The target is a rhodanese domain-containing protein from Betaproteobacteria, possibly a single domain of it.

Target sequence: MSGSLFAAGDVETPASLAGGKVIPVQEAAKLAEKKAATFIDTRSVVNFGKGHVPGAKAVAYKEKSDKTPNFDASQDAFDLSKLPADKGAKIVFYSDGPTGWKSFKAAVTAVKAGHKDVNYMRDGWTEWTAKGLPVEQ

Starting minibinder sequence: MKKLNPIKYKVGGQERVVYGTDEEKEQFEEFFDLADDLVEQLRNGLKTSGQRKEARKDLRLIKEQKKGFSPKLRKVASKLFRIVLELFLKV

Predicted complex (target, then binder):
Amino acid sequence: MSGSLFAAGDVETPASLAGGKVIPVQEAAKLAEKKAATFIDTRSVVNFGKGHVPGAKAVAYKEKSDKTPNFDASQDAFDLSKLPADKGAKIVFYSDGPTGWKSFKAAVTAVKAGHKDVNYMRDGWTEWTAKGLPVEQ
Amino acid sequence: MKKLNPIKYKVGGQERVVYGTDEEKEQFEEFFDLADDLVEQLRNGLKTSGQRKEARKDLRLIKEQKKGFSPKLRKVASKLFRIVLELFLKV
Repeated sequence: MSGSLFAAGDVETPASLAGGKVIPVQEAAKLAEKKAATFIDTRSVVNFGKGHVPGAKAVAYKEKSDKTPNFDASQDAFDLSKLPADKGAKIVFYSDGPTGWKSFKAAVTAVKAGHKDVNYMRDGWTEWTAKGLPVEQ
Repeated sequence: MKKLNPIKYKVGGQERVVYGTDEEKEQFEEFFDLADDLVEQLRNGLKTSGQRKEARKDLRLIKEQKKGFSPKLRKVASKLFRIVLELFLKV
């Protein structure tokens, strides 16, 4: 009967990020190739182990909040101490794609914490692998 | 004395609670997180045969995880699993 979500909210994340940028997979791929950004994989450790962006750091976002732009971050857990200490460092957050909220929420949290160069690869791991880009295990 | 904790989860926007030990809470939250991730992946669309194969493996993984739950938790997990299975069969 119902196509019920596990949590309430939108199906897809916003196409914009206040205080940061949404970047396409091709732009992120160039950054990864040049080692010009810190890539943060916000997916589960299980999914990280199956494959991830070369050089990405696993910093899982523990999501319990609704999937909405105004989510309640106090319901979630994300270890900000795992991000670069330099608030000016270029960071790229990703998860599975536009229907995966973990990286959007992580990016919002990072902007709120004062990070100045927050980039959200919204099309995520699904698009990365569909385009045949390099992977690491 | 065993300490029982509330295990909160959401289905269709409604918060629900079941009680369990710390270990049961950890196991259920892991199950729920993987199930929720799989729903998000299925809604995004499976673009390659490899992605569908991985989704099938993930579906089997969470099916196996729920077998280890206590009867009360297993009933809840089975309802959630059915939602994911139905979505997988549609894509």

None of these binders has been made or assayed, so all structures and effects on binding are predictions.

Step 1 applies K47A+L80D to the starting design, which serves as the first template. The binder's loop residue Lys47 packs on the target's Thr126 and Ala130 and forms a salt bridge with its Glu127, while Leu80 in helix 3 rests on the target's Phe6. The variant scores below the template and is dropped. It has no reliable docked structure, so its contacts are unknown. Losing the salt bridge or placing a charge beside an aromatic ring could each be responsible.

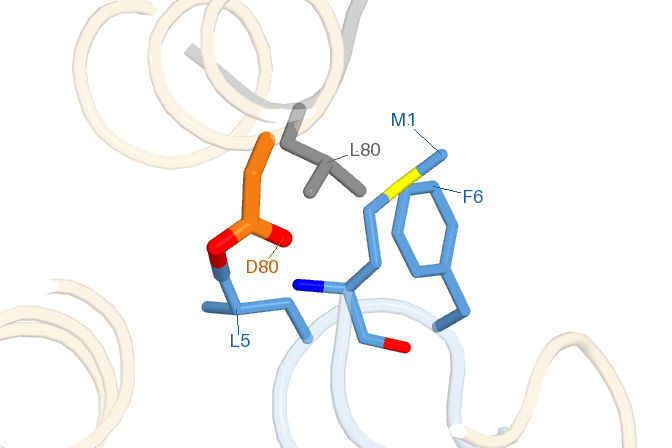
L80D beside the target's Met1, Leu5 and Phe6, with the old side chain in gray, the new one in orange and target residues in blue. In every panel, a dashed line is a polar contact in that particular model; the discussion ignores those that don't recur across predictions.

Step 2, K57E, reverses the charge of a helix 2 residue that has no stable contact with the target. The result is a predicted gain, and this design becomes the template. Glu57 makes no stable contact either, although the binder's Lys10 and Gly13 gain hydrogen bonds to the backbone of the target's Lys64 and Phe6, respectively. No direct contact explains the gain, but a more negative binder may suit this lysine-rich site.

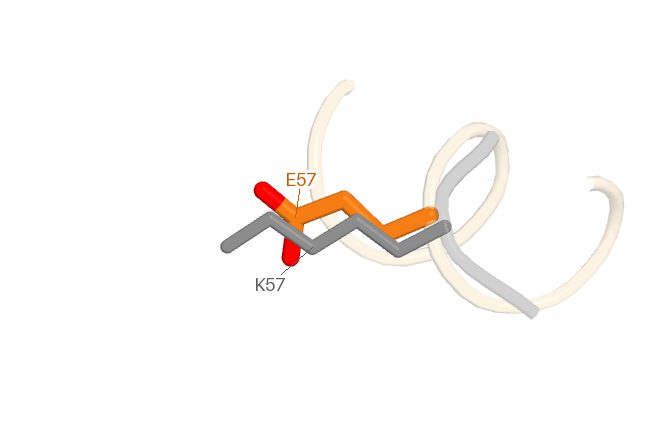
K57E, with no target residue near enough to be drawn.

In step 3, D36Q neutralizes a helix 1 aspartate that packs on the target's Phe6, pairs with its Lys67 and lies near its like-charged Glu63. The mutation is predicted to weaken binding and is not kept. Gln36 stays on Phe6 and hydrogen-bonds to the Glu63 backbone, but cannot form the salt bridge. That pairing appears to be worth more than relief from the nearby negative charge.

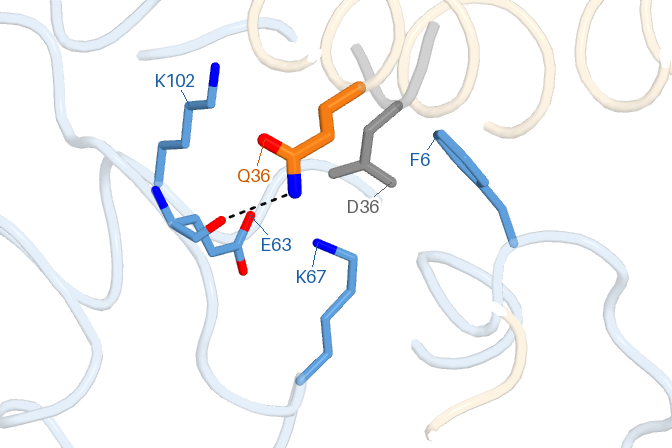
D36Q with the target's Phe6, Glu63, Lys67 and Lys102.

Step 4 combines E40D+L80I. Glu40 in helix 1 pairs with the target's Lys67 near Glu63, packs on Thr99 and Gly100, and makes a backbone hydrogen bond with Thr99; the binder's Leu80 lies on the target's Phe6. The variant is predicted to bind better and replaces the template. Asp40 keeps the same contacts with a shorter side chain, Ile80 packs on the target's Leu5, and the binder's Asp33 gains contacts with the target's Ser44 and Lys62. Helix 1 may sit more snugly, though neither mutation can be credited alone.

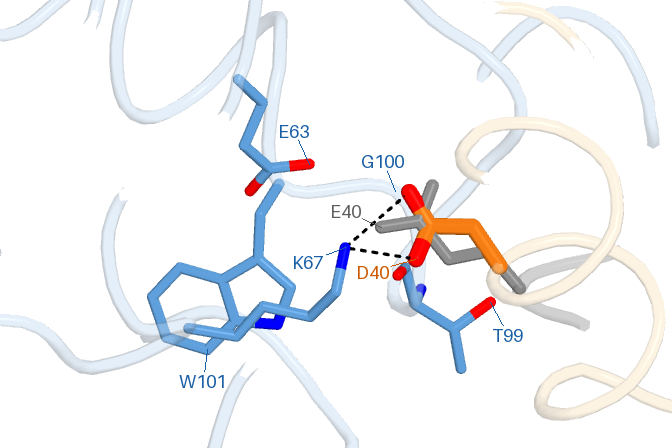
E40D with the target's Glu63, Lys67, Thr99, Gly100 and Trp101.

Step 5 makes F32L in helix 1, where the phenylalanine packs against the target's Phe6. This gives a predicted loss, so Phe32 stays. Leu32 has no lasting contact, and the binder's Ile80 also leaves the target's Leu5. The larger aromatic side chain probably reaches Phe6 more easily and helps organize the hydrophobic patch.

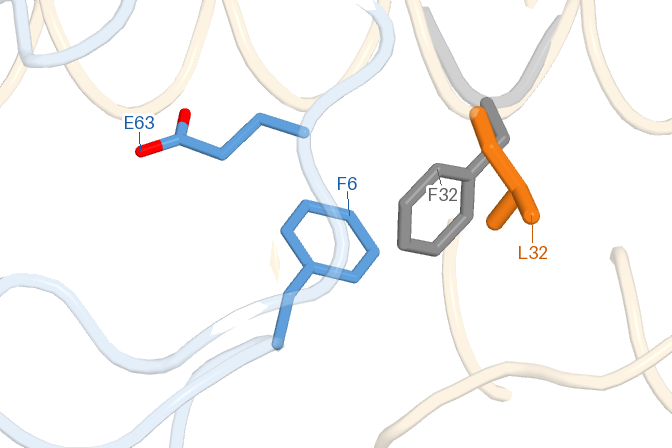
F32L with the target's Phe6 and Glu63.

Step 6 introduces Y9W+D58N. Tyr9 in strand 1 has no regular partner on the target, and Asp58 in helix 2 forms a salt bridge with the target's Lys50. The pair scores above the template and is carried forward. Trp9 only grazes the target's Lys64, whereas Asn58 hydrogen-bonds to both Asn47 and Lys50. An amide can donate as well as accept hydrogen bonds, which may suit these partners, but its effect is not separated from that of Trp9.

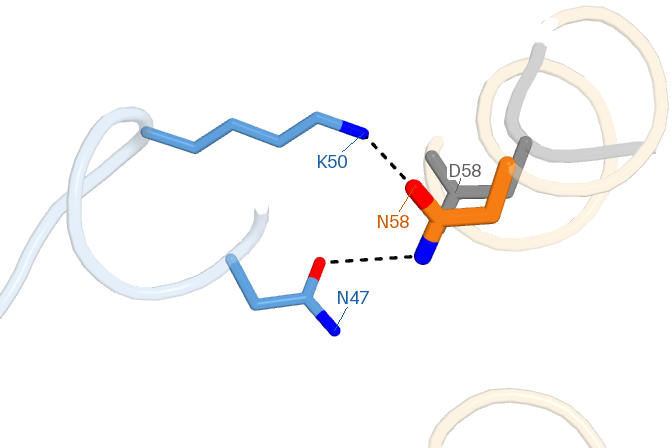
D58N with the target's Asn47 and Lys50.

Step 7, A35N+V84D, changes residues in helices 1 and 3 that touch the target's Phe6 in the starting design but make no stable contact in the current template. The variant is predicted to bind much worse and is discarded. Neither new residue engages the target. The binder shifts, and its Lys10 and Asp33 lose their salt bridges to the target's Asp66 and Lys102. Polar groups may disturb the nonpolar packing between the binder's helices.

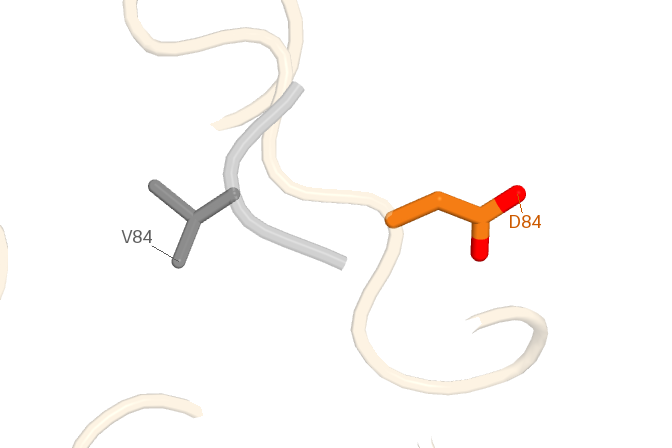
V84D, with the old binder laid onto the new pose and no target residue close enough to draw.

Step 8 tries L34S+I83Y. Leu34 in helix 1 packs on the target's Val46, and Ile83 in helix 3 has no consistent contact. A large predicted loss follows, leaving the template unchanged. Tyr83 reaches the target's Leu5 and Phe6, but Ser34 only brushes Ser44 and Val46, and the binder's Asn58 loses its bond to the target's Asn47. The added aromatic packing may fail to replace leucine's fit, or may itself crowd the interface.

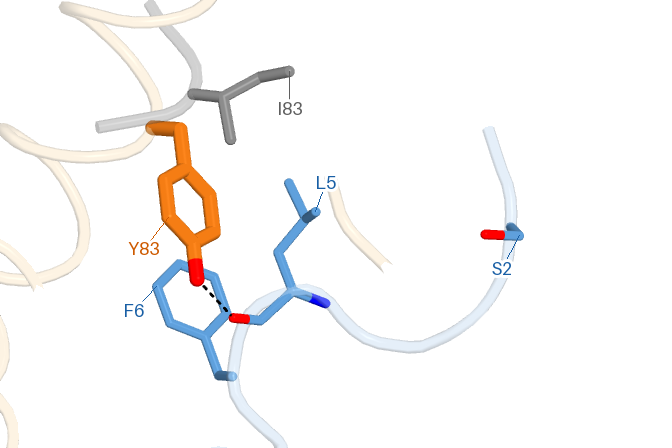
I83Y with the target's Ser2, Leu5 and Phe6.

Step 9 makes D37N+Q41N in helix 1. Asp37 packs on the target's Arg43 and Ser44, hydrogen-bonds to Ser44 and Asn47, and pairs with Lys102 despite the nearby Asp96. The binder's Gln41 packs on and hydrogen-bonds to that Asp96. The variant scores far below the template and is rejected. Asn41 retains both contacts, but Asn37 bonds only to Asn47 and Asp96, and the binder's Asp33 loses contacts with the target's Ser44, Lys62 and Lys102. Removing the charge at position 37 plausibly unravels this network.

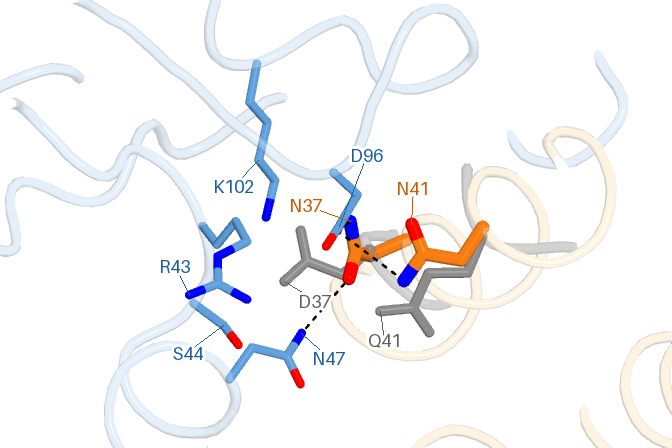
D37N+Q41N with the target's Arg43, Ser44, Asn47, Asp96 and Lys102.

In step 10, E30N+D40E changes the binder's Glu30, which lightly touches the target's Val46, and reverts Asp40, which contacts the target's Lys67, Thr99 and Gly100. The pair is predicted to weaken binding greatly and is not retained. Asn30 hydrogen-bonds to the target's Lys62, and Glu40 keeps the existing contacts while adding a bond to the Trp101 backbone. The binder's Asp36 stops packing on the target's Glu63, but the contacts offer little explanation for so large a loss. A preference for aspartate at position 40 would agree with step 4, though neither step isolates it.

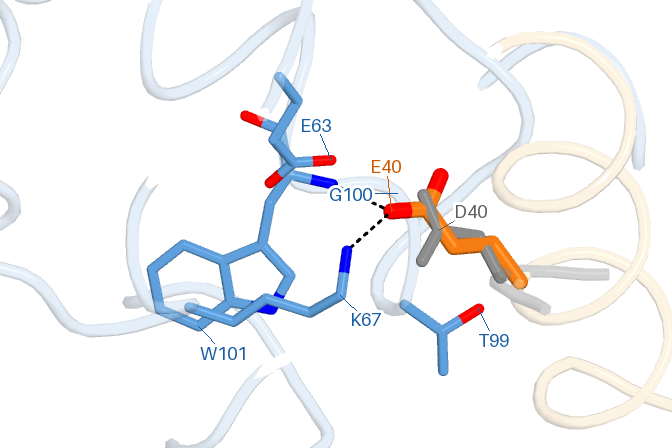
D40E with the target's Glu63, Lys67, Thr99, Gly100 and Trp101.

Step 11 applies D37S alone, replacing the aspartate that links the target's Ser44, Asn47 and Lys102. The outcome is a large predicted loss, and Asp37 stays. Like asparagine, Ser37 bonds only to the target's Asn47 and Asp96, and the binder's Asp33 sheds the same contacts as in step 9. This single mutation suggests that neutral hydrogen bonding cannot substitute for the carboxylate.

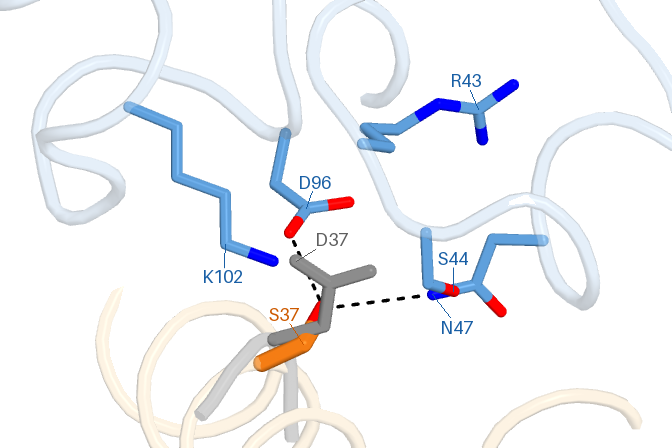
D37S with the target's Arg43, Ser44, Asn47, Asp96 and Lys102.

Step 12, D37L+E57D, replaces the same aspartate and shortens the binder's Glu57, which now just reaches the target's Lys50. The variant is predicted to bind much worse and is set aside. No dependable binding mode emerges. Leucine offers neither charge nor side-chain hydrogen bonds to this polar site, making it the likelier cause, although Asp57 may contribute.

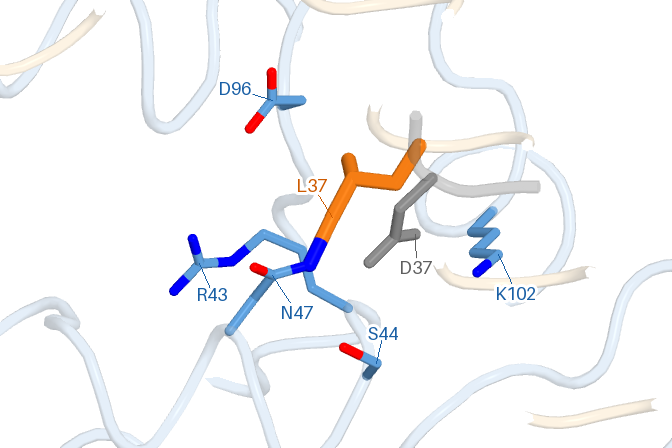
D37L with the target's Arg43, Ser44, Asn47, Asp96 and Lys102.

Step 13 makes L34M, at the leucine resting on the target's Val46. This design scores far below the template and is not adopted. Met34 still packs on Val46, but the binder's Asn58 loses its bond to the target's Asn47, and its Lys10 loses the salt bridge to Asp66. Hydrophobicity alone seems insufficient; leucine's branched shape may help position the binder.

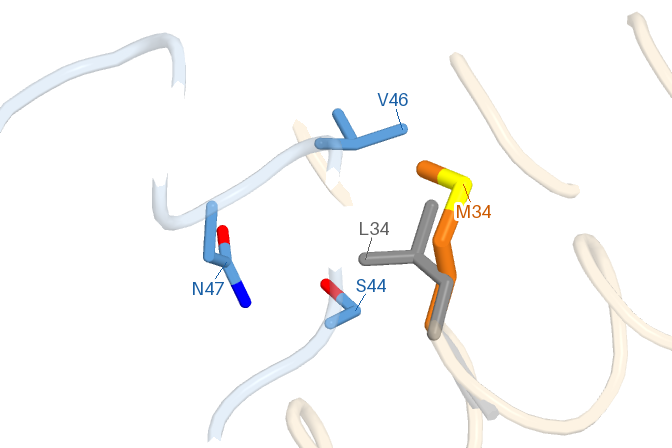
L34M with the target's Ser44, Val46 and Asn47.

Step 14, L34Y+N58F, puts aromatic rings in place of Leu34, on the target's Val46, and Asn58, bonded to the target's Asn47 and Lys50. It brings a large predicted loss and is dropped. Tyr34 packs on Val46 and Asn47 and hydrogen-bonds to Lys50, while Phe58 makes no stable contact. Both the loss of leucine's shape and the removal of the amide may matter.

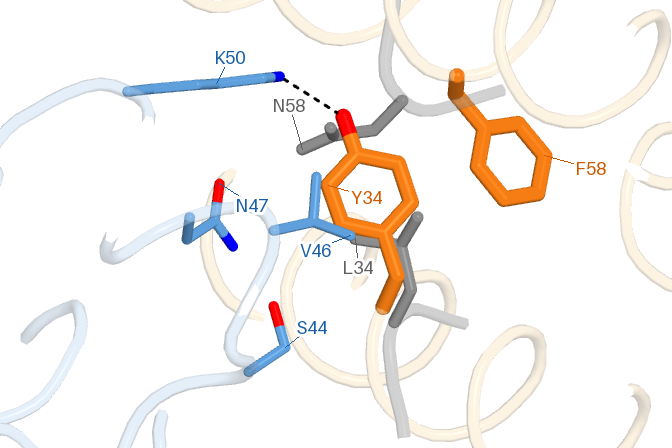
L34Y+N58F with the target's Ser44, Val46, Asn47 and Lys50.

In step 15, G12E adds a side chain to a loop residue that skims the target's Ser4 and Leu5. Predicted binding is essentially unchanged, and the template keeps glycine. Glu12 touches the same residues just as lightly, suggesting room for a side chain but little for it to engage.

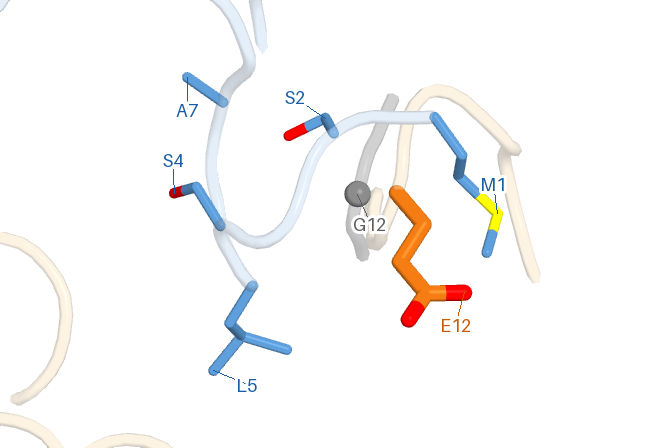
G12E with the target's Met1, Ser2, Ser4, Leu5 and Ala7.

Step 16 combines Q41N+E86G. Gln41 packs on and hydrogen-bonds to the target's Asp96, while Glu86 in helix 3 has no stable target contact. The variant is predicted to bind worse and is discarded. Asn41 keeps the packing but lacks the hydrogen bond. Because it does form that bond in step 9, the shorter amide may simply reach less reliably. Gly86, which contacts nothing steadily, could also destabilize its helix.

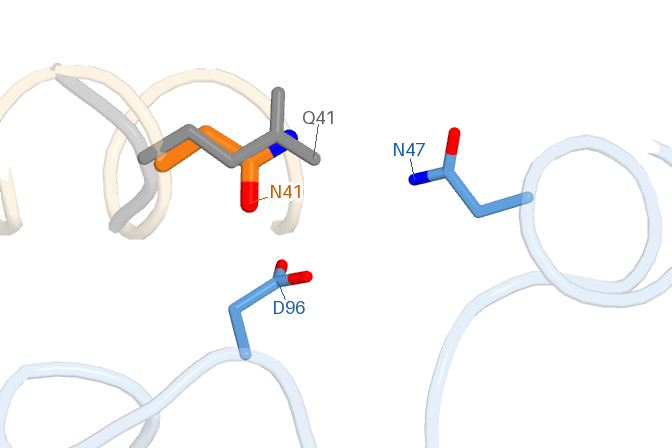
Q41N with the target's Asn47 and Asp96.

Step 17 applies Q41D+R43L in helix 1. Gln41 bonds to the target's Asp96, and the binder's Arg43 packs on the target's Thr99 and hydrogen-bonds to the backbone of Phe6 and Ala7. The pair scores below the template and is not kept. Asp41 places a negative charge against Asp96, and Leu43 retains only the Thr99 packing. Repulsion and lost hydrogen bonds are both plausible causes.

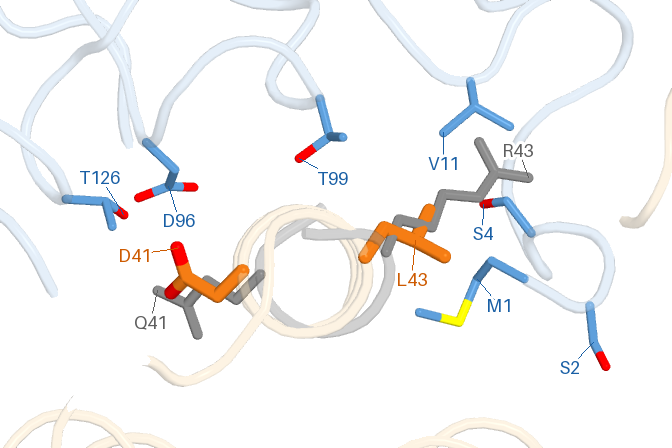
Q41D+R43L with nearby target residues, including Ser4, Val11, Asp96 and Thr99.

Step 18 introduces K8S+N44Q. Lys8 in strand 1 makes a backbone hydrogen bond with the target's Lys64, and Asn44 in helix 1 only grazes the target's Thr99 and Thr126. The pair is predicted to strengthen binding and becomes the template. Ser8 hydrogen-bonds to Lys64, Gln44 packs on both threonines and bonds to Thr126, and the binder's Gly12 gains a backbone bond with the target's Ser4. Glutamine's longer reach and the removal of a positive charge near Lys64 may both help.

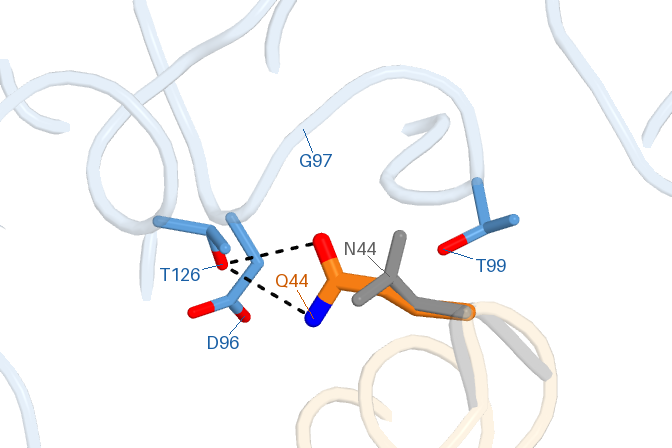
N44Q with the target's Asp96, Gly97, Thr99 and Thr126.

This design, carrying K8S+Y9W+E40D+N44Q+K57E+D58N+L80I, is the best overall. It is predicted to bind much better than the starting design, with a confidently modelled interface.

Final sequence: MKKLNPISWKVGGQERVVYGTDEEKEQFEEFFDLADDLVDQLRQGLKTSGQRKEARENLRLIKEQKKGFSPKLRKVASKIFRIVLELFLKV

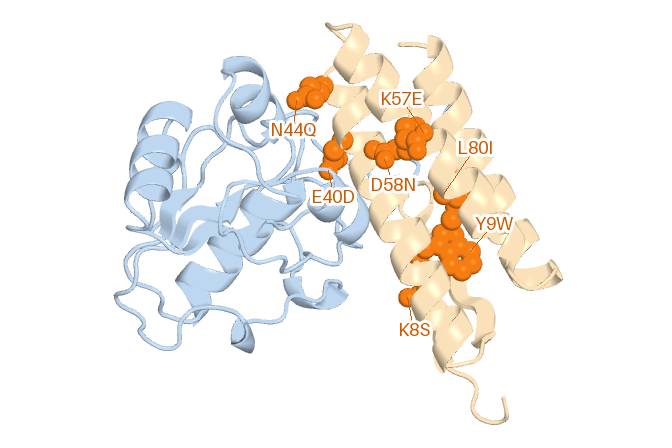
The final complex, with the target in pale blue, the binder in pale orange and side chains that differ from the start as orange spheres.

The predictions favor a binder whose helix 1 presents acidic side chains to the target's lysines: Asp33 to Lys62 and Lys102, Asp36 and Asp40 to Lys67, and especially Asp37 to Lys102 and the polar Ser44 and Asn47. The target's Leu5 and Phe6 suit a nonpolar cluster of the binder's Phe32, Ala35, Val39, Ile80, Ile83 and Val84, while its Val46 prefers leucine at position 34 over the alternatives tried. Around these, the favored design uses hydrogen-bonding side chains: Gln41 for the target's Asp96, Arg43 for Ser4, Gln44 for Thr126, Asn58 for Asn47 and Lys50, and Ser8 for Lys64, with Lys10 pairing with the target's Asp66. The predictions argue against neutralizing position 36 or 37, replacing Leu34 or shrinking Phe32. Less directly, from paired mutations, they also disfavor polar or charged residues in the nonpolar cluster and an acid at position 41 facing the target's Asp96.